The target is coenzyme PQQ synthesis protein D (PqqD) from Brevibacillus. The site combines hydrophobic side chains from its helices with a strand edge, nearby loops and several acidic residues.

Target sequence: MMSPYQVNKDIFYDQNAEGIFVLTPEGQTILFEDEVACTLWTHICTKETITLEEMLKEISGKFNVNTENTMITNDIQMFLDELVRHRLLTT

Starting nanobody sequence: EVQLVESGGGLVQPGGSLRLSCAASNMLISLYGMSWVRQAPGKGLEWIGRIRVDGGTNYNPSLQSLVTISRDNSKNTLYLQMNSLRAEDTATYYCAREAWINGPLDYWGQGTTVTVSS

Structure prediction before any mutation:
Amino acid sequence: MMSPYQVNKDIFYDQNAEGIFVLTPEGQTILFEDEVACTLWTHICTKETITLEEMLKEISGKFNVNTENTMITNDIQMFLDELVRHRLLTT
Amino acid sequence: EVQLVESGGGLVQPGGSLRLSCAASNMLISLYGMSWVRQAPGKGLEWIGRIRVDGGTNYNPSLQSLVTISRDNSKNTLYLQMNSLRAEDTATYYCAREAWINGPLDYWGQGTTVTVSS
Repeated sequence: MMSPYQVNKDIFYDQNAEGIFVLTPEGQTILFEDEVACTLWTHICTKETITLEEMLKEISGKFNVNTENTMITNDIQMFLDELVRHRLLTT
Repeated sequence: EVQLVESGGGLVQPGGSLRLSCAASNMLISLYGMSWVRQAPGKGLEWIGRIRVDGGTNYNPSLQSLVTISRDNSKNTLYLQMNSLRAEDTATYYCAREAWINGPLDYWGQGTTVTVSS
């Protein structure tokens, strides 16, 4: 069963040459410096809800990697878990 | 668990060349920025350079004429090519992964030792 994540639409973020800066609801700053994290965040920001499967498809399409690769699945899951911890997503 | 294992170190004569490898496990090297860092005996860490996800590189300006960073995504392996080696290049060489969130080097290899001596 795929559990969707709800996207927090009240998040301030700003993109510059160094990457994407996100201000969490609790006042912490998160920085996404690398292309993969920026791609994931940019996609998330266009949605009301997202799923792990959706994120896997986004990465596989843009970076030409196999969607059956469990290493990618684990990495994206850890990324999404961290966004939940920072209240950028909710389940 | 993410693992990075360096290899290819050893004894080399001054003026020689050496290619170091960093084999990654439980991660895809193509999806992360990766760095090489070295530490000479009794000295601090010295950043050598990095390769980004897009394949672009950045080097420590003091070393950029001597080193080249590359990777082979099909082998999940990062490389450091070193040329015109000198005694001062004697060090332990580490590869390290750049985290997706907040960008610190989050996983490090155990290091491989290069000794430049005649």

All structures and outcomes here are computed rather than measured, so read every effect on binding as a prediction. Numbering runs sequentially along each chain, without an antibody scheme.

At the start, the binder's CDR1 places L28 and L31 against a patch around target V65 and I72, while its Y32 hydrogen-bonds to target D75. In CDR2, V53 meets target E35, V36 and F63. In CDR3, W100 and I101 both touch target F79, and the binder's N102 hydrogen-bonds to the backbone of target L31. Each candidate is built on and compared with the incumbent, the best design so far. Changes always refer to the binder.

## Candidate 1: N26M+I101F

With N26M+I101F, predicted binding is reduced, and the start remains the incumbent. CDR1 position 26 only grazes target M71 with either residue. In CDR3, phenylalanine keeps target F79 and E82 but loses F32, and the binder's neighboring N102 loses its hydrogen bonds to the target strand. The ring may displace the loop, although the two changes are not separated here.

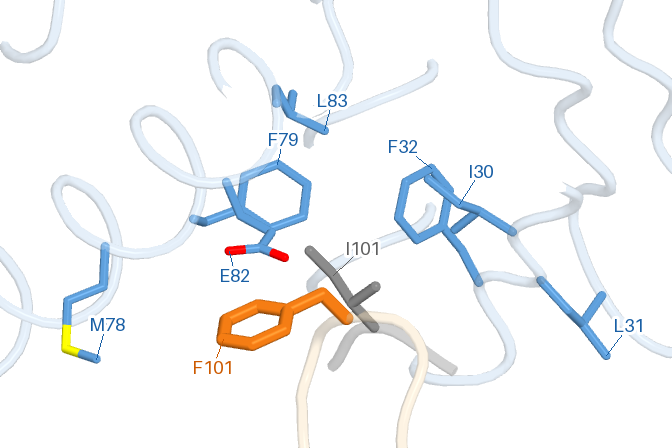
I101F near target F32, F79 and E82, with the old side chain in gray, the new one in orange and target residues in blue. Each close-up shows one of several predicted models, with close polar atoms joined by dashes; the description keeps to bonds found in a majority of the models.

## Candidate 2: L31Y+D54Y

L31Y+D54Y is expected to be a much weaker binder and is dropped. The binder's L31 had been nestled among target V36, I59, F63, V65 and I72, and its D54 sat near target E35. No reliable pose emerges for the variant, so crowding of that hydrophobic pocket by tyrosine is only a guess.

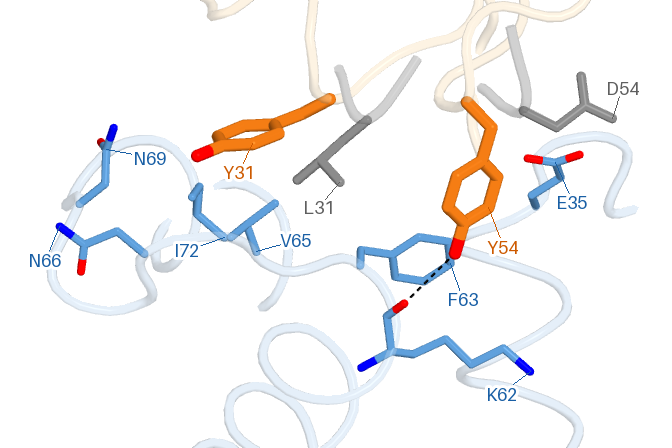
L31Y+D54Y with target E35, F63, V65 and I72.

## Candidate 3: G33A+D54S

G33A+D54S improves predicted binding and becomes the incumbent. In CDR1, glycine had no steady contact, whereas alanine makes a backbone hydrogen bond to target D34. In CDR2, serine removes a negative charge beside target E35 and only brushes that residue. Less repulsion, a less flexible backbone or both could account for the gain.

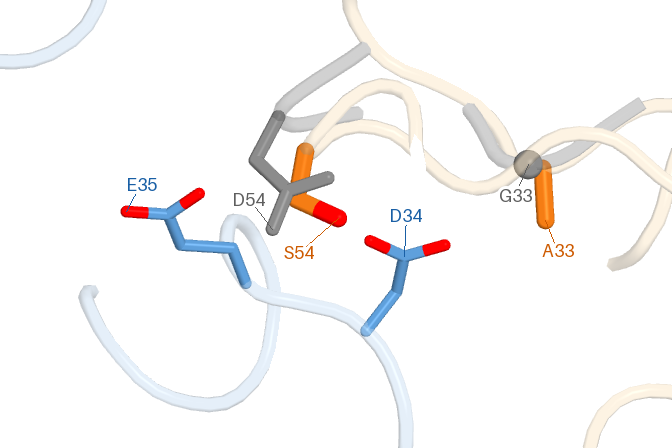
G33A+D54S beside target D34 and E35.

## Candidate 4: S30Q

Adding S30Q makes the design more likely to bind, by the model, and the change is kept. Serine at this CDR1 position hardly reaches target V65, while glutamine rests against it. The longer side chain probably covers more of the hydrophobic patch's rim while leaving its amide exposed to water.

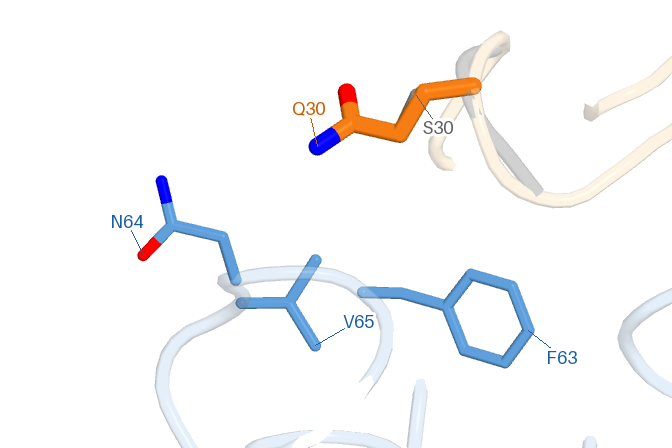
S30Q with target F63, N64 and V65.

## Candidate 5: E98I+I101V

The CDR3 pair E98I+I101V is expected to give a stronger binder, and both changes carry forward. Isoleucine makes no steady target contact, but it replaces a glutamate that sat close to target E33. Valine at 101 retains target F32, F79 and E82. Relief of charge repulsion is the likeliest explanation, though neither change is tested alone. The gain comes despite the loss of the hydrogen bond from binder A33 to target D34.

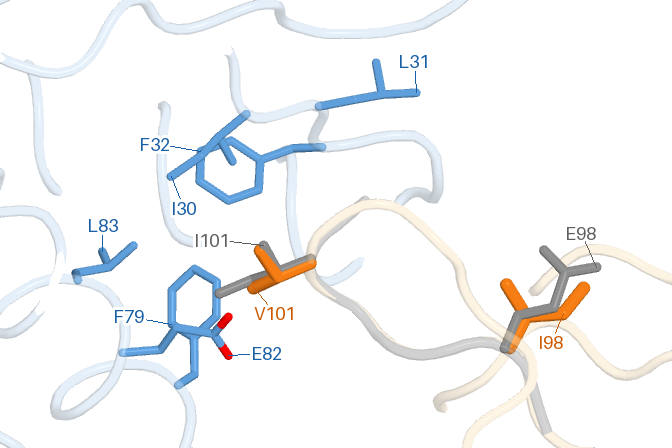
E98I+I101V with target F32, F79 and E82.

## Candidate 6: A33K+W100I

Predicted binding is reduced by A33K+W100I, so the incumbent stays. Lysine forms a salt bridge with target E33, but isoleucine gives up the tryptophan's contacts with target L40 and I76. CDR1 contacts also shift, with binder L28 losing target M71 and I72. The lost hydrophobic packing seems to outweigh the new interactions, which include a salt bridge from binder R97 to target D75.

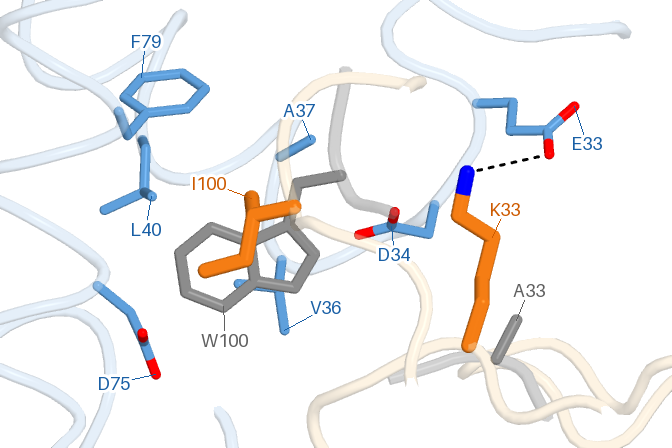
A33K+W100I with target E33, V36, L40 and F79.

## Candidate 7: W100R

W100R alone is less likely to bind, by the model, and is set aside. Arginine forms salt bridges with target D34 and D75 and still touches V36 and F79, but loses target A37, L40 and I76. Despite the acids around it, this spot appears to prefer a broad hydrophobic ring to a complementary charge.

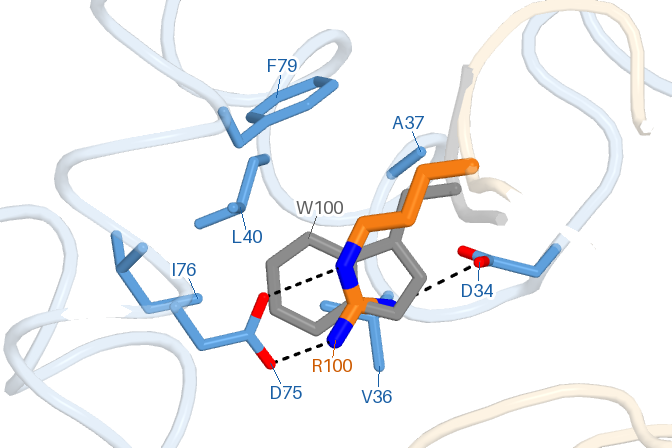
W100R among target D34, L40, D75, I76 and F79.

## Candidate 8: V53N

V53N gives what is expected to be a weaker binder and is not kept. The CDR2 valine lay against target D34, E35, V36 and F63, with a backbone hydrogen bond to D34. Asparagine offers only a hydrogen bond to target D34. A polar amide is probably a poor partner for the nonpolar surface of target V36 and F63.

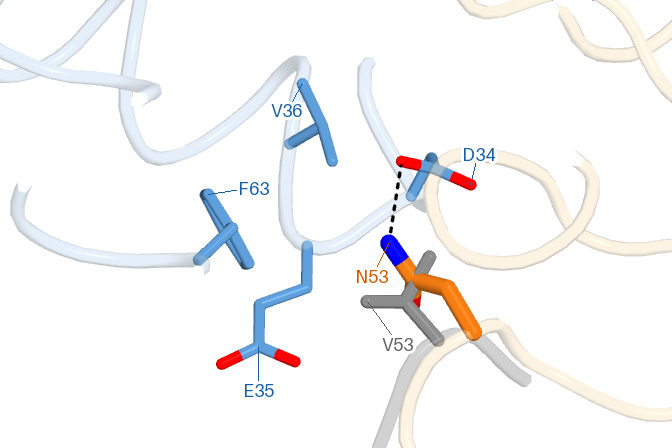
V53N with target D34, E35, V36 and F63.

## Candidate 9: L31F+A33R

L31F+A33R reduces predicted binding, leaving the incumbent in place. Arginine makes salt bridges to target E33 and D34, while phenylalanine stays at the leucine's pocket but loses target I59. Nearby, binder L28 and Q30 both come away from target V65. Either larger residue could be pushing CDR1 out of position.

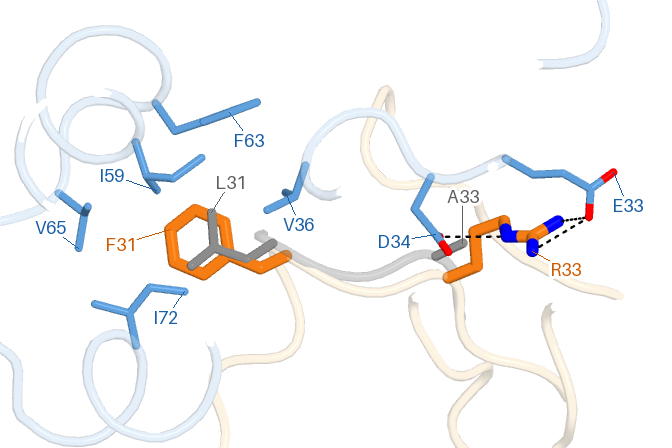
L31F+A33R with target E33, D34, I59, F63 and V65.

## Candidate 10: L28I

Predicted binding is essentially unchanged with L28I, and the incumbent keeps its leucine. Isoleucine holds target M71 and I72 but lets go of V65, and binder Y32 loses its packing against target D75. This CDR1 position seems to tolerate a differently branched aliphatic side chain.

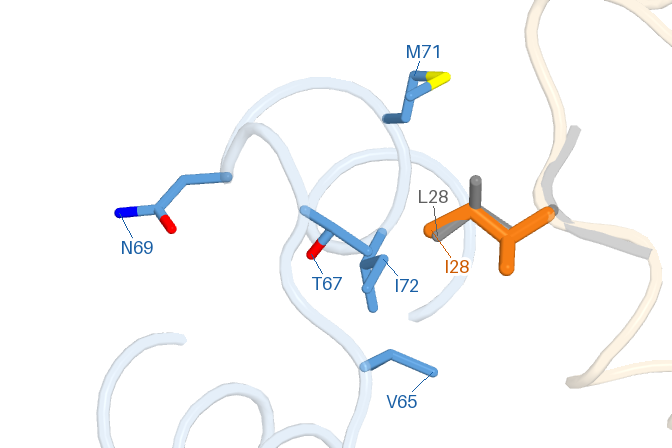
L28I near target V65, M71 and I72.

## Candidate 11: L31V

By the model, L31V is about as likely to bind as the incumbent, which stays. The shorter valine keeps target V36 and I72 but no longer reaches I59, F63 or V65. Meanwhile, binder R52 and S54 gain contacts with target E35, which may offset the looser fit in CDR1.

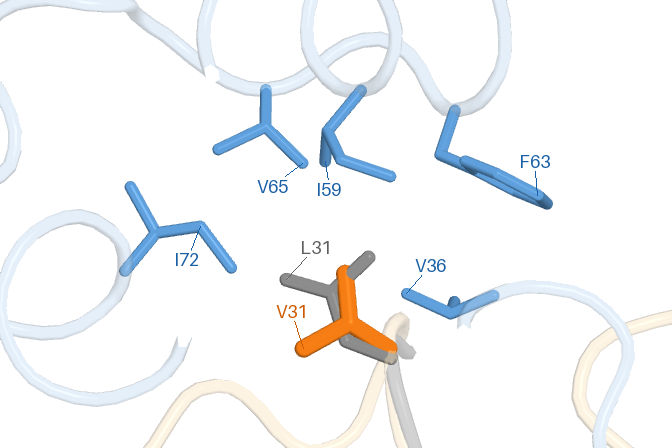
L31V with target V36, I59, F63, V65 and I72.

## Candidate 12: L31Q+N102I

With L31Q+N102I, predicted binding is sharply reduced, and the pair is discarded. There is no dependable pose to inspect. Glutamine would bring a polar group into the leucine's hydrophobic pocket, and isoleucine replaces an asparagine that touched target I30 and hydrogen-bonded to the backbone of target L31. Either could be costly.

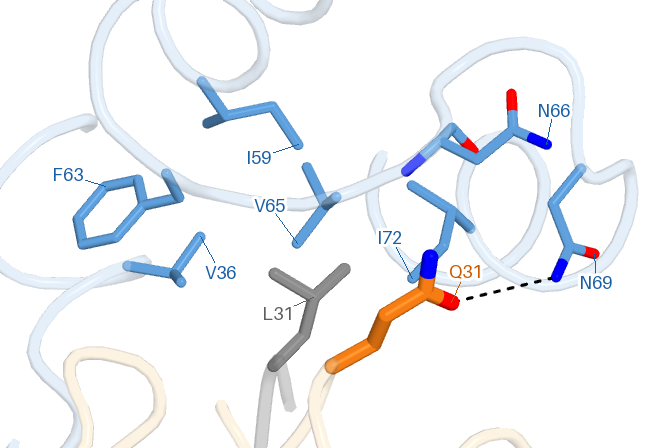
L31Q with target V36, I59, F63 and I72.

## Candidate 13: V101F

V101F is expected to be a much weaker binder and is dropped. Phenylalanine keeps the valine's partners and adds target I30, L83 and H86. Elsewhere, however, binder L31 loses target I59 and binder V53 loses target D34. Together with candidate 1, this suggests that a ring at 101 disturbs how the rest of the binder sits, even when it gains local contacts.

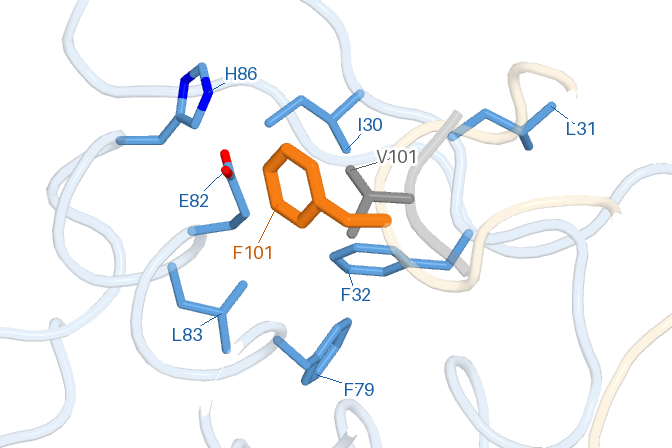
V101F among target I30, F32, F79, L83 and H86.

## Candidate 14: A33V

A33V makes the design far less likely to bind, by the model, so alanine stays. Both residues only skim target D34, and their own contacts do not explain the drop. The losses are in CDR2, where R50 gives up a salt bridge to target E33 and the binder's V53 separates from target D34. The branched side chain may unsettle that neighboring loop.

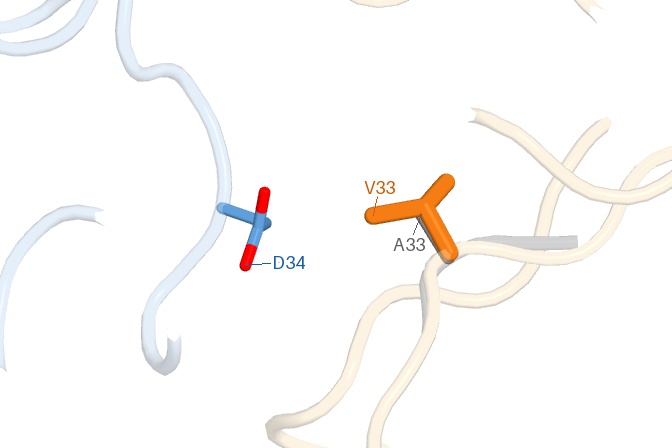
A33V beside target D34.

## Candidate 15: L28T+V101R

L28T+V101R greatly reduces predicted binding and is not carried forward. The variant cannot be placed on the target with confidence. Leucine had covered target V65, M71 and I72, and valine had met target F32, F79 and E82. Polar or charged replacements plausibly suit neither of these mostly hydrophobic patches, but their separate effects are unknown.

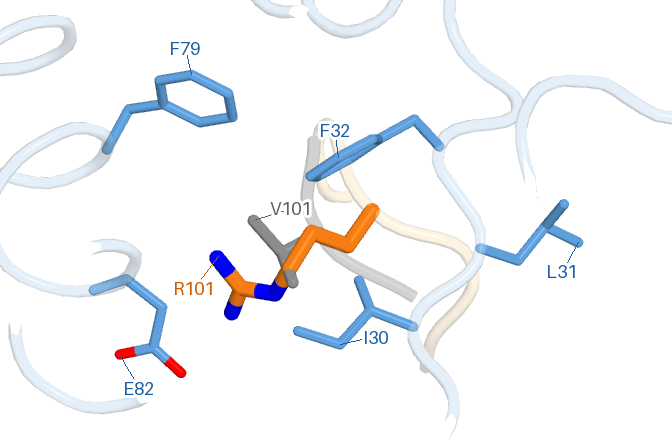
V101R with target F32, F79 and E82.

## Candidate 16: S54I+W100H

A weaker binder is expected from S54I+W100H, and the incumbent holds. Isoleucine reaches target E35 and F63, where serine had little contact. Histidine hydrogen-bonds to target D34 and D75 and pairs backbones with E33, but loses target A37, L40, I76 and F79. As with W100R, polar bonds seem a poor exchange for the tryptophan's packing.

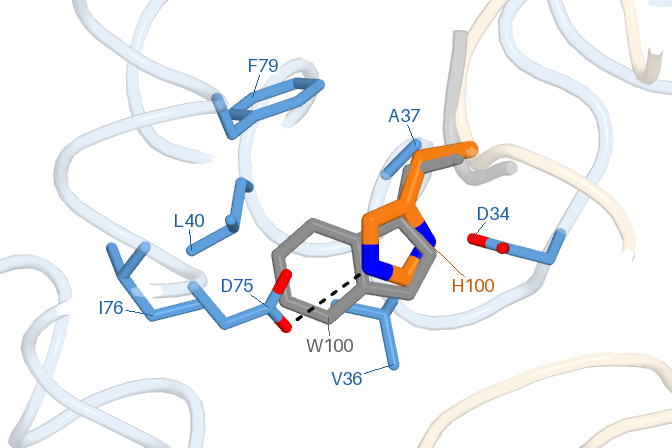
W100H with target D34, V36, D75 and F79.

## Candidate 17: S54Y+W100R

S54Y+W100R is less likely to bind, by the model, and is not adopted. Tyrosine lies against target E35 and F63, and binder R52 gains a salt bridge to target E35. Arginine at 100 again pairs with target D34 and D75 while losing A37, L40 and I76. The added CDR2 contacts apparently cannot make up for the missing tryptophan.

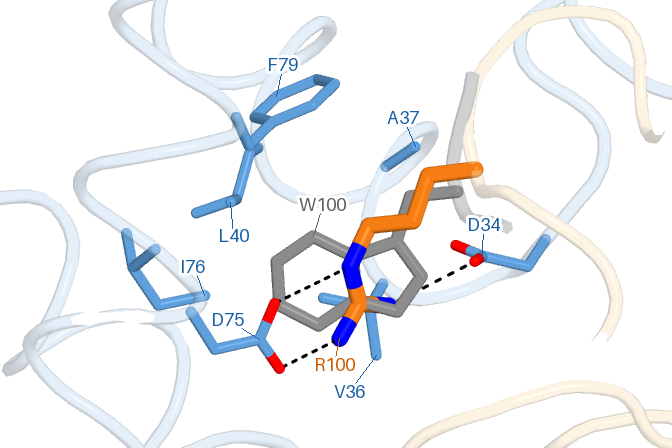
W100R with target D34, A37, L40, D75 and I76.

## The resulting design

The best design overall is candidate 5, which carries S30Q+G33A+D54S+E98I+I101V and is expected to be a much stronger binder than the start.

Final sequence: EVQLVESGGGLVQPGGSLRLSCAASNMLIQLYAMSWVRQAPGKGLEWIGRIRVSGGTNYNPSLQSLVTISRDNSKNTLYLQMNSLRAEDTATYYCARIAWVNGPLDYWGQGTTVTVSS

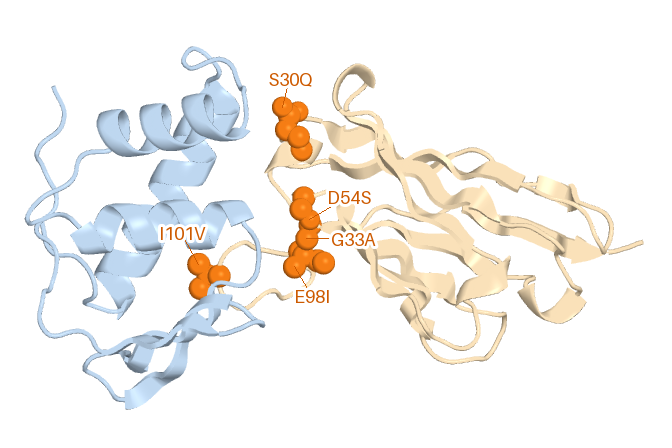
The final complex, with the target in pale blue, the binder in pale orange and side chains that differ from the start as orange spheres.

The predictions favor well-fitted hydrophobic side chains on all three CDRs. In CDR3, that means tryptophan at 100, reaching target L40, I76 and F79, and a compact aliphatic residue at 101 beside target F32. In CDR2, valine at 53 covers target V36 and F63. In CDR1, leucines suit 28 and 31, with isoleucine tolerated at 28 and valine at 31, and glutamine at 30 extends the contact with target V65. Around this core, the favored design keeps polar links from binder Y32, R50 and N102 to target D75, E33 and the L31 backbone, respectively.

Near the target's acidic stretch from E33 to E35, the predictions favor neutral residues at binder positions 54 and 98 and a small alanine at 33. They argue against acids facing that stretch, anything larger than alanine at 33, phenylalanine at 101 and polar replacements at the hydrophobic positions, even when those replacements bring new salt bridges or hydrogen bonds.